Tuning a minibinder against a SpoIIAA-like protein

The target is a SpoIIAA-like protein from Aquimarina, possibly a single domain of a larger chain. Its binding site combines the exposed edge of a beta strand near the N-terminus with a neighboring patch of hydrophobic side chains, bordered by a helix and several charged residues.

Target sequence: MGRFYHYKLDYCEIFVLENVLVKQIEEGEIISADHVDELIRIIDKHFKDKPVVYLSNRTFSYSVDPLVYKEASKIKQLIGIGIIVSEEQNVNTAHFEGKFYDRDFNVFRNFDDAMIWSNSLLQKNR

Starting binder, 93 residues long: RETLYVVDFDEAVIEKVKKKAKERGVSDSSAKVLIAFFVFFLKGDEKGTDESFEKLFKNAGISKDSSMWKVFKAMRDLVKDNDSNIKVVIVDV

Co-folded model of the target and the binder:
């Protein structure tokens, strides 16, 4: 039996897929450290001590306070962050954000590449 | 406000989706993402039209030319043919 979880929050949607968490943030949001607390709660609930890769699906335009990545670095289960940008003009911003994160970080143009990368990280961090 | 959807798939359905994904060069893990996105639109949306799936993929940033789109369409057809195999439970948290 395969089991999947979908959270609908006021500012985003989150999909929990075994060891991968996919988050899609709504248009016009401003992401701050407070939003990391909600991510921590969901990660703790589903993953406990198991590794997780976080993928951000950036279909919409929103702003991220770069200090959020310092808070994300405190999440022990989180072994990597991948950003999926469907529009080329957003690639440079995503790469710049990666400079604030101290673990594996990458930028992708599609889900297939992001999932392949995620599985590679999970295999190395057994 | 936070709403949690919990979806269980029969293993037979999961294996058929994985087979369709393999035929199109889509990994098992990516096929599971497509199943999860399919659940996103089961909760109250009319399913089974190309129009509804185009809306799903536009919102998810998945192009109509991608292998993931093709796997999703095949998965939709498998689900229609296997009427007993998907359970969706809504849990308020």

The binder's first strand pairs with the target's edge strand through backbone hydrogen bonds to Gly2, Phe4, His6 and Lys8. Its second helix lies across the target's Phe4, Phe15, Leu17 and Phe111. Each step below makes one or two swaps in the current lead, the best design so far, and is judged against it. All structures and outcomes here are predictions from a structural model, unverified by experiment.

D8L is worth a look, because it is predicted to impair binding. Asp8, on the binder's pairing strand, rests against the target's Met1 and forms a salt bridge with its Arg3. With leucine there, the model cannot place the binder reliably, so there are no new contacts to read. Losing the charge that complements the arginine is a plausible cause.

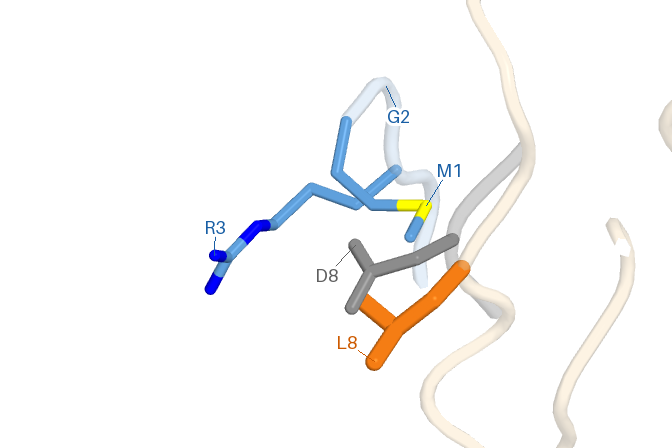
D8L beside the target's Met1, Gly2 and Arg3, with the old side chain in gray, the new one in orange and target residues in blue. Each close-up shows one of several predicted models, with close polar atoms joined by dashes; the discussion ignores those that don't recur across predictions.

The F9V variant is expected to gain affinity. Like phenylalanine, valine makes a backbone hydrogen bond to the target's Gly2 and touches its Phe4. The new contacts appear on the binder's second helix, where Ala36 and Phe40 now reach the target's Phe4, and Phe40 also meets its Tyr5. A smaller, strand-friendly side chain may let that helix settle closer. This variant becomes the current lead.

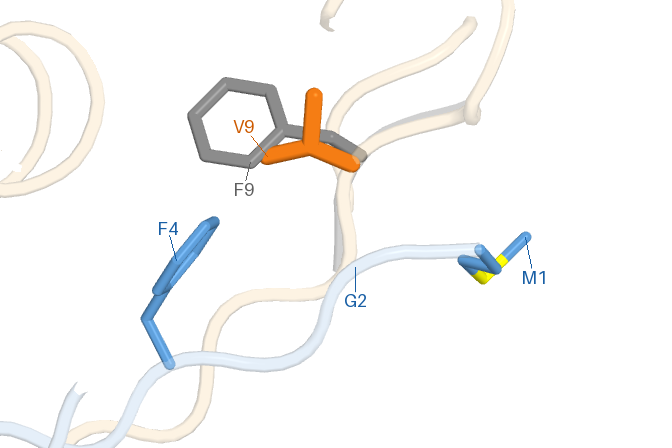
F9V beside the target's Met1, Gly2 and Phe4.

If E2H and D10Y go ahead, the current lead is predicted to remain the better binder. The binder's Glu2 lies against the target's Tyr7 and Leu9 and pairs with Arg41, though it sits near the like-charged Glu38. Histidine hydrogen bonds to Glu38 but gives up Tyr7 and the salt bridge, while the binder's new Tyr10 makes fuller contact with the target's Met1. The lost charge pair may outweigh these gains, but either swap could be responsible.

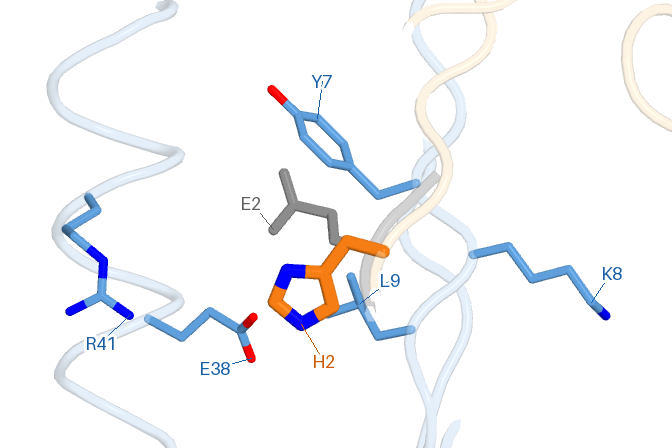
E2H with the target's Tyr7, Leu9, Glu38 and Arg41.

S30W with F40L deserves a look, because the pair weakens modelled binding. Both sit on the binder's second helix. Tryptophan trades the serine's hydrogen bond to the target's Asp112 for contact with Phe111 and Met115. Leucine keeps the phenylalanine's contacts with the target's His6 and Phe15 but no longer reaches Phe4 or Tyr5. The added hydrophobic contact apparently fails to cover the combined losses.

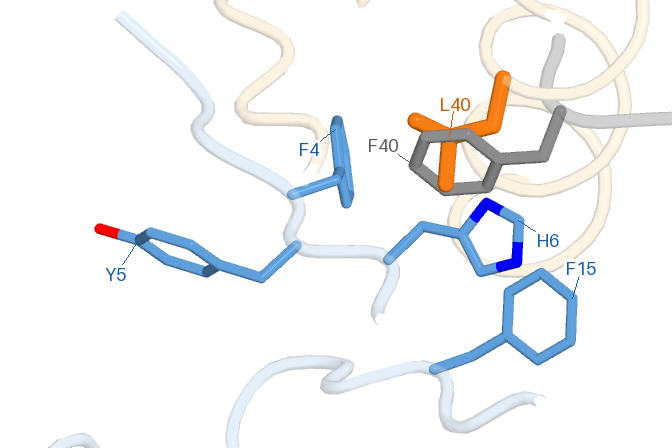
F40L with the target's Phe4, Tyr5, His6 and Phe15.

The S30T variant is expected to keep about the affinity of the current lead. Threonine also carries a hydroxyl and preserves the hydrogen bond to the target's Asp112, which probably explains the tolerance. The binder's Phe40 slips off the target's Phe4 at no evident cost. With nothing gained, the lead keeps Ser30.

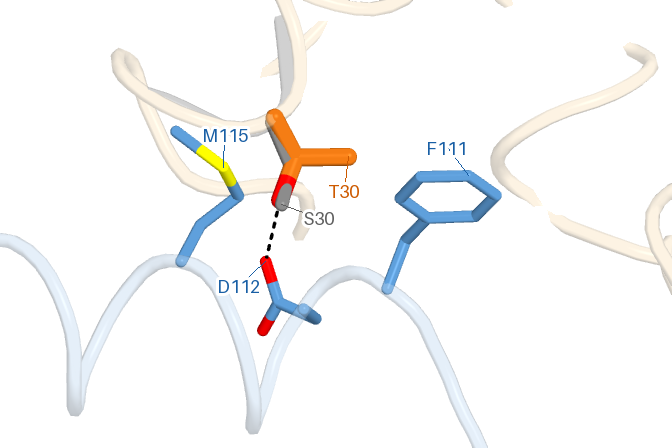
S30T near the target's Phe111, Asp112 and Met115.

If L4W and F37V are made together, the current lead is predicted to be the better binder by far. The binder's Leu4 lies against Tyr5 and Tyr7 on the target's edge strand, while its Phe37 reaches from the second helix to the target's Phe15 and Phe111. The variant has no dependable docked structure. Tryptophan might crowd the strand, valine might leave a hollow in the aromatic patch, or both.

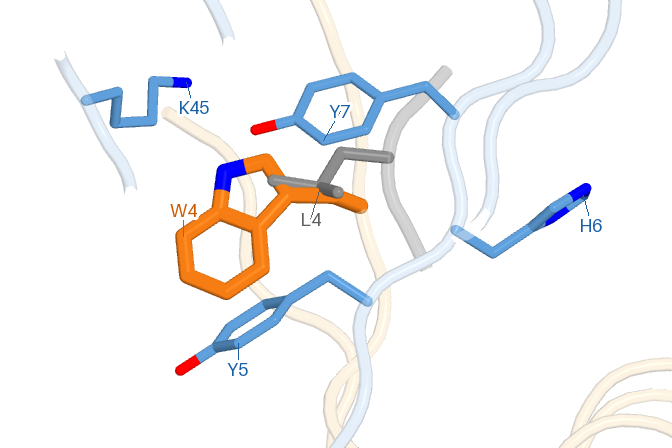
L4W with the target's Tyr5, His6, Tyr7 and Lys45.

D8E with G61M is worth examining, because it leaves predicted binding about where it was. Glutamate retains the salt bridge to the target's Arg3 and the contact with Met1, suggesting that either acid can serve. Binder position 61, in a loop, only grazes the target, at Thr59 as glycine and at Arg109 as methionine. Neither swap is kept.

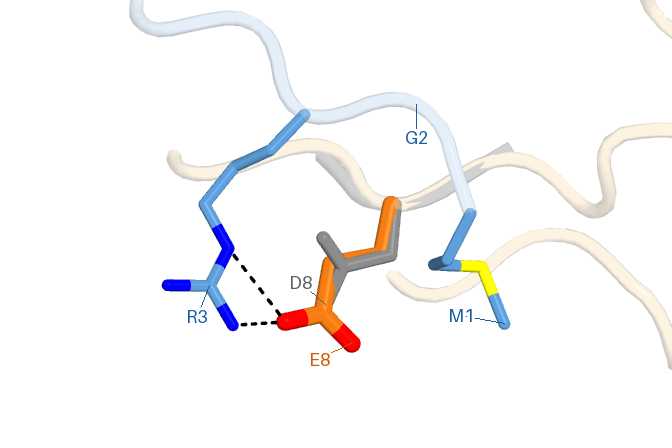
D8E beside the target's Met1, Gly2 and Arg3.

The variant carrying T3E and D8W is expected to lose affinity. Binder position 3 bonds to the target's Lys8 through the backbone, and glutamate preserves that. Tryptophan lies against the target's Met1 and Arg3 but cannot form the salt bridge, and new contacts elsewhere with Met115 and Asp112 do not rescue the design. This fits a preference for an acid at position 8, although T3E may contribute.

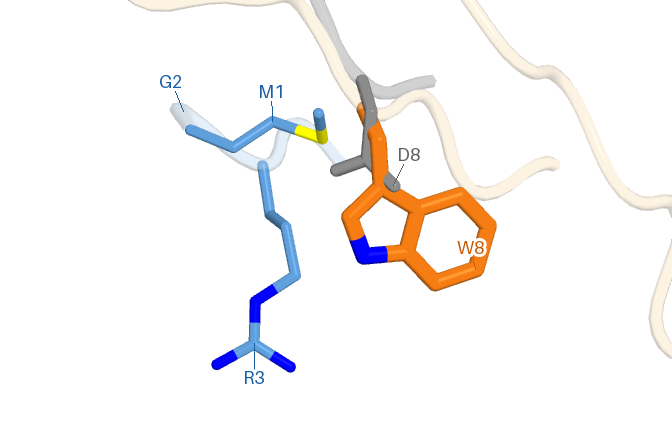
D8W beside the target's Met1, Gly2 and Arg3.

If V26S goes ahead, the current lead stays in front on predicted binding. This binder loop position only brushes the target's Asp112 with either side chain. Its neighbor Ser27, however, loses a hydrogen bond to that aspartate, and the binder's Ile35 replaces Lys32 against the target's Phe4. Valine may act indirectly, by holding the loop in shape.

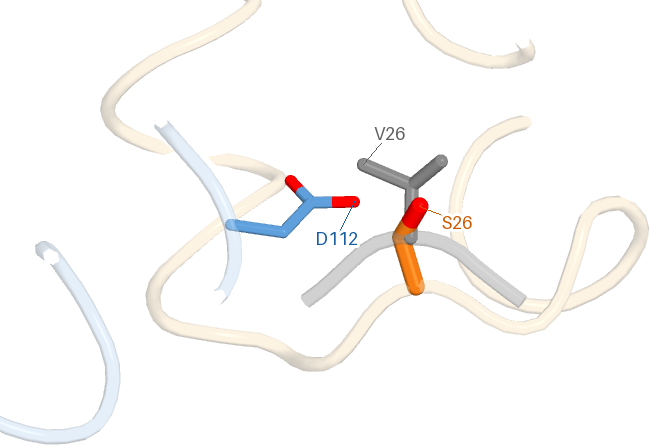
V26S near the target's Asp112.

E2W with L4W merits a look, because it is predicted to impair binding severely. The swaps remove the binder's salt bridge to the target's Arg41 and put two bulky rings where glutamate and leucine lay along the target's Tyr5, Tyr7 and Leu9. No trustworthy arrangement of the complex emerges. Both variants containing L4W fare very poorly, which casts suspicion on it without isolating it.

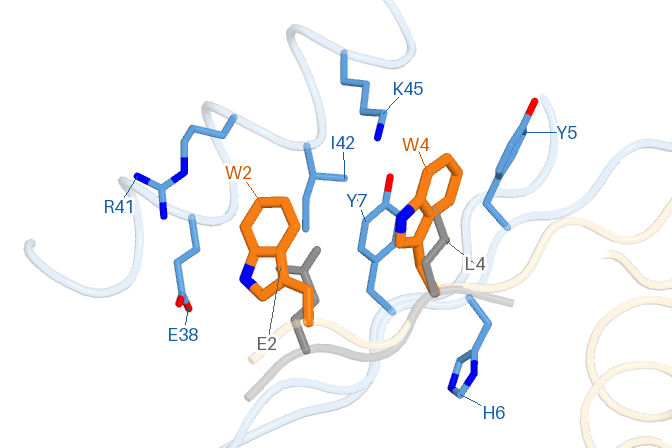
E2W and L4W with the target's Tyr5, Tyr7, Glu38, Arg41 and Lys45.

The F40N variant is expected to hold roughly the lead's affinity. Asparagine gives up the ring's contacts with the target's Phe4, Tyr5, His6 and Phe15, and hydrogen bonds to its Glu13 instead. The polar bond may compensate, or the binder's Phe40 may contribute less than its many neighbors suggest. The lead is unchanged.

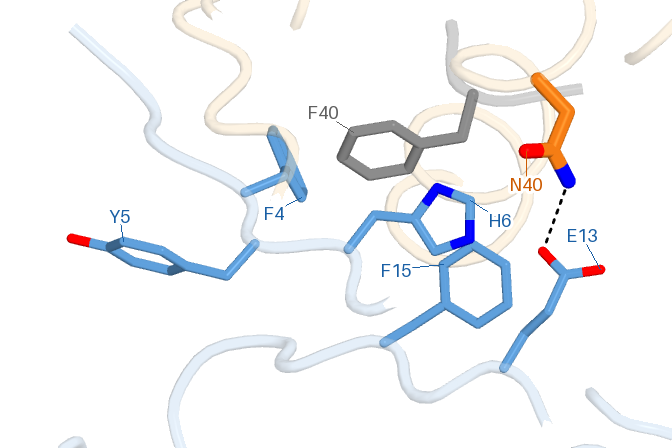
F40N with the target's Phe4, Tyr5, His6, Glu13 and Phe15.

If E11S is made, the current lead is predicted to be about matched as a binder. Glu11, in the binder's first helix, scarcely reaches the target's Met1, whereas serine hydrogen bonds to that residue's backbone. Chain ends are often mobile and exposed to water, so such a bond may be worth little. The swap is not carried forward.

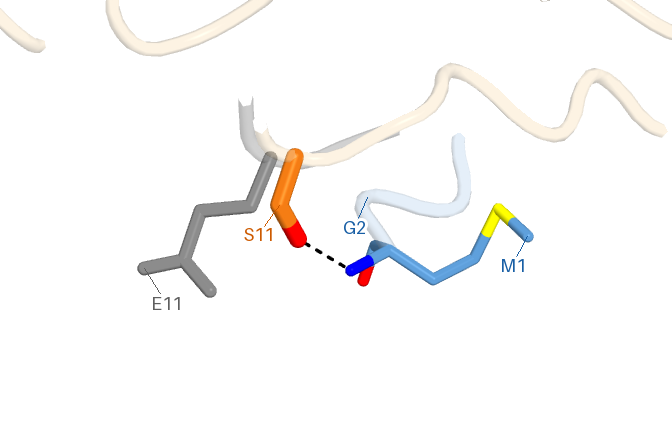
E11S beside the target's Met1 and Gly2.

S30D is worth a look, because it lowers predicted affinity. The binder's hydroxyl partner for the target's Asp112 becomes a carboxylate, replacing a hydrogen bond with a meeting of negative charges. The binder's Lys32 also loses packing against the target's Phe4 and Glu18. Since threonine is tolerated here, the missing hydroxyl and the repulsion are the likely causes.

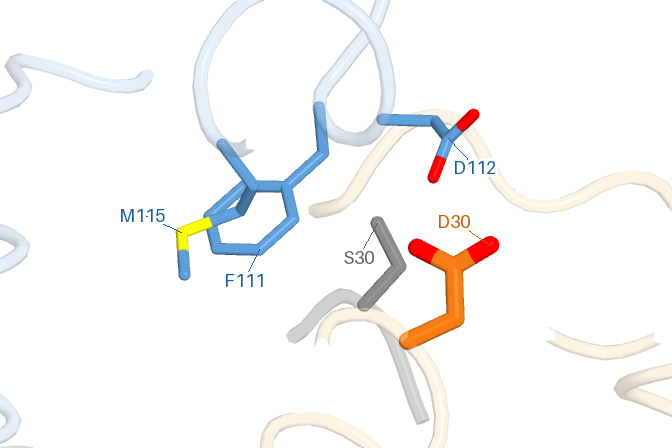
S30D near the target's Phe111, Asp112 and Met115.

The variant with S29K and F40V is expected to bind about as well as the lead. On the binder's second helix, Ser29 touches the target's Met115 and hydrogen bonds to Asn119, while lysine simply rests against Asn119. Valine at 40 keeps only the target's His6 and Phe15, as leucine did. That tolerance hints that S30W was the costlier half of the earlier pair with F40L. Both swaps are set aside.

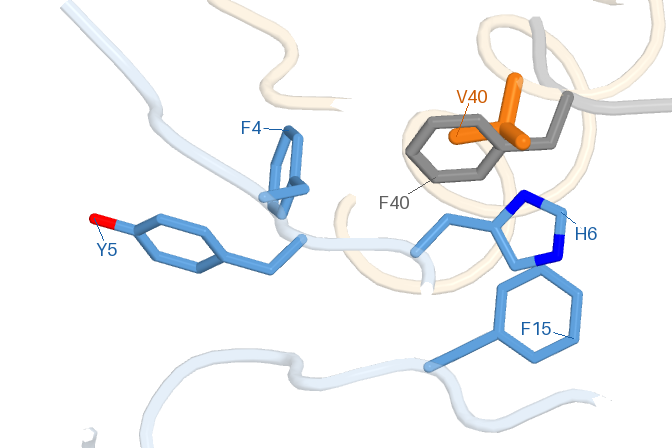
F40V with the target's Phe4, Tyr5, His6 and Phe15.

If V6A and K32P go ahead, the current lead is predicted to be outperformed by a wide margin. On the binder's strand, alanine keeps valine's contacts with the target's Arg3 and Tyr5. In the second helix, proline still touches the target's Phe4 but gives up lysine's salt bridge to Glu18. The binder's Val7 and Ile35 now also meet Phe4, and its Ser29 reaches the target's Ile116, while its Tyr5 loses packing against the target's His6.

Proline restricts the backbone and is often tolerated near the start of a helix, so it may help seat this one, while alanine may let the strand fit more closely. This step cannot divide the credit. Both swaps join F9V in the current lead.

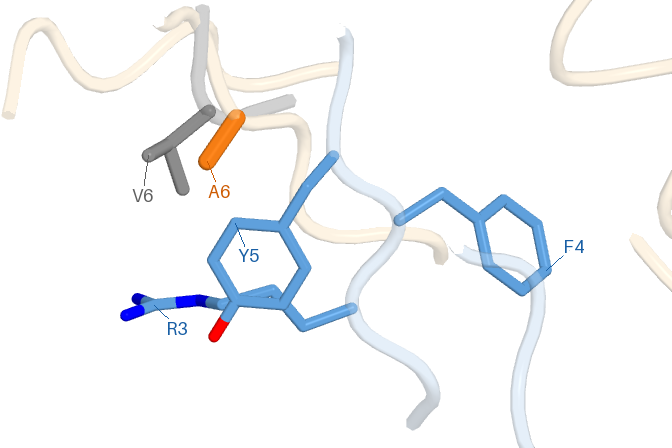
V6A beside the target's Arg3, Phe4 and Tyr5.

P32T deserves attention, because it sharply weakens modelled binding. Where proline sits against the target's Phe4, threonine only skims Phe4 and Leu17. The binder's Ser29 loses the target's Ile116, and its Phe41 loses the target's Phe15. Since Ala6 is still present, proline itself appears to matter in this design, perhaps by positioning the whole helix.

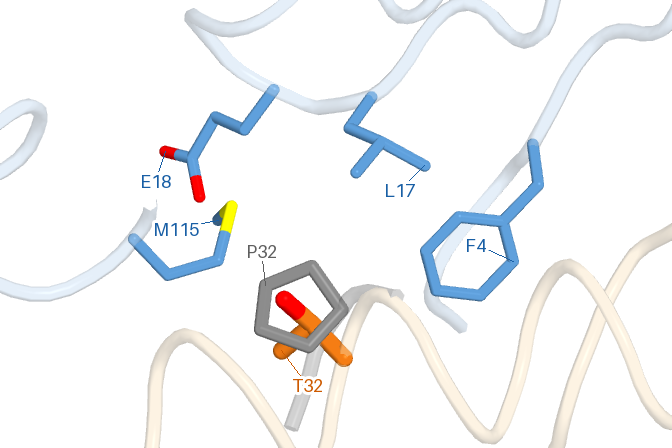
P32T with the target's Phe4, Leu17, Glu18 and Met115.

The T3V and A60Y variant is expected to lose affinity. Valine preserves the backbone pairing with the target's Lys8. Tyrosine, on the binder's third helix, keeps alanine's backbone bond to the target's Asn57 and adds a hydrogen bond to Glu13, along with contacts to Phe15 and Gln24. The binder's Ile62 replaces Met68 against the target's Phe111. These contacts look favorable and do not explain the loss.

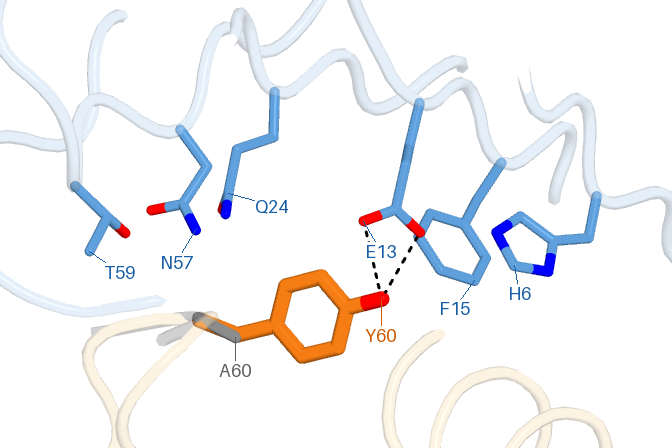
A60Y with the target's Glu13, Phe15, Gln24 and Asn57.

If S27V goes ahead, the current lead is predicted to remain much the better binder. Ser27, in the loop before the binder's second helix, hydrogen bonds to the target's Asp112 through both backbone and side chain, and touches Ile116. Valine has no hydroxyl, and the model finds no convincing placement for the variant. The serine probably anchors this end of the helix to the target.

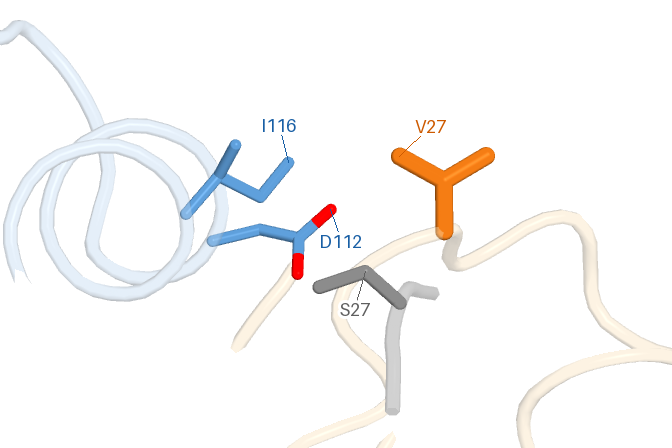
S27V, laid onto the earlier design's pose, near the target's Asp112 and Ile116.

The best design overall carries V6A, F9V and K32P. It is predicted to bind far better than the starting design, and its interface is modelled with confidence.

Final binder: RETLYAVDVDEAVIEKVKKKAKERGVSDSSAPVLIAFFVFFLKGDEKGTDESFEKLFKNAGISKDSSMWKVFKAMRDLVKDNDSNIKVVIVDV

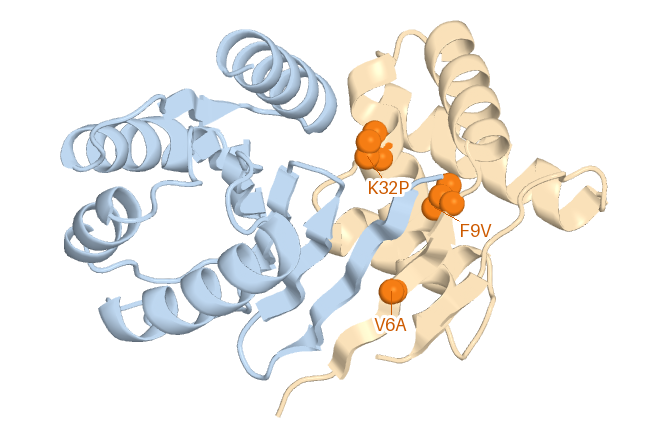
The whole final complex, with the target in pale blue, the binder in pale orange and the side chains that differ from the start as orange spheres.

The predictions favor a binder that extends the target's sheet through backbone bonds from positions 3, 5, 7 and 9. Modest side chains suit this strand: valine over phenylalanine at 9, leucine at 4, and alanine at 6, though alanine's own contribution is untested. They also favor an acid at 8 facing the target's Arg3 and, less certainly, glutamate at 2 facing its Arg41.

Around the binder's second helix, they favor proline at 32 against the target's Phe4, and small hydroxyl side chains at 27 and 30 for its Asp112, with valine kept at 26. The binder's hydrophobic Val33, Ile35, Ala36 and Phe37 cover the target's Phe4, Phe15, Leu17 and Phe111, while position 40 accepts smaller or polar residues. The changes to avoid are tryptophans along the pairing strand, an uncharged residue at 8, and a lost hydroxyl or added negative charge beside the target's Asp112. Extra contacts alone are a poor guide to predicted affinity at this site.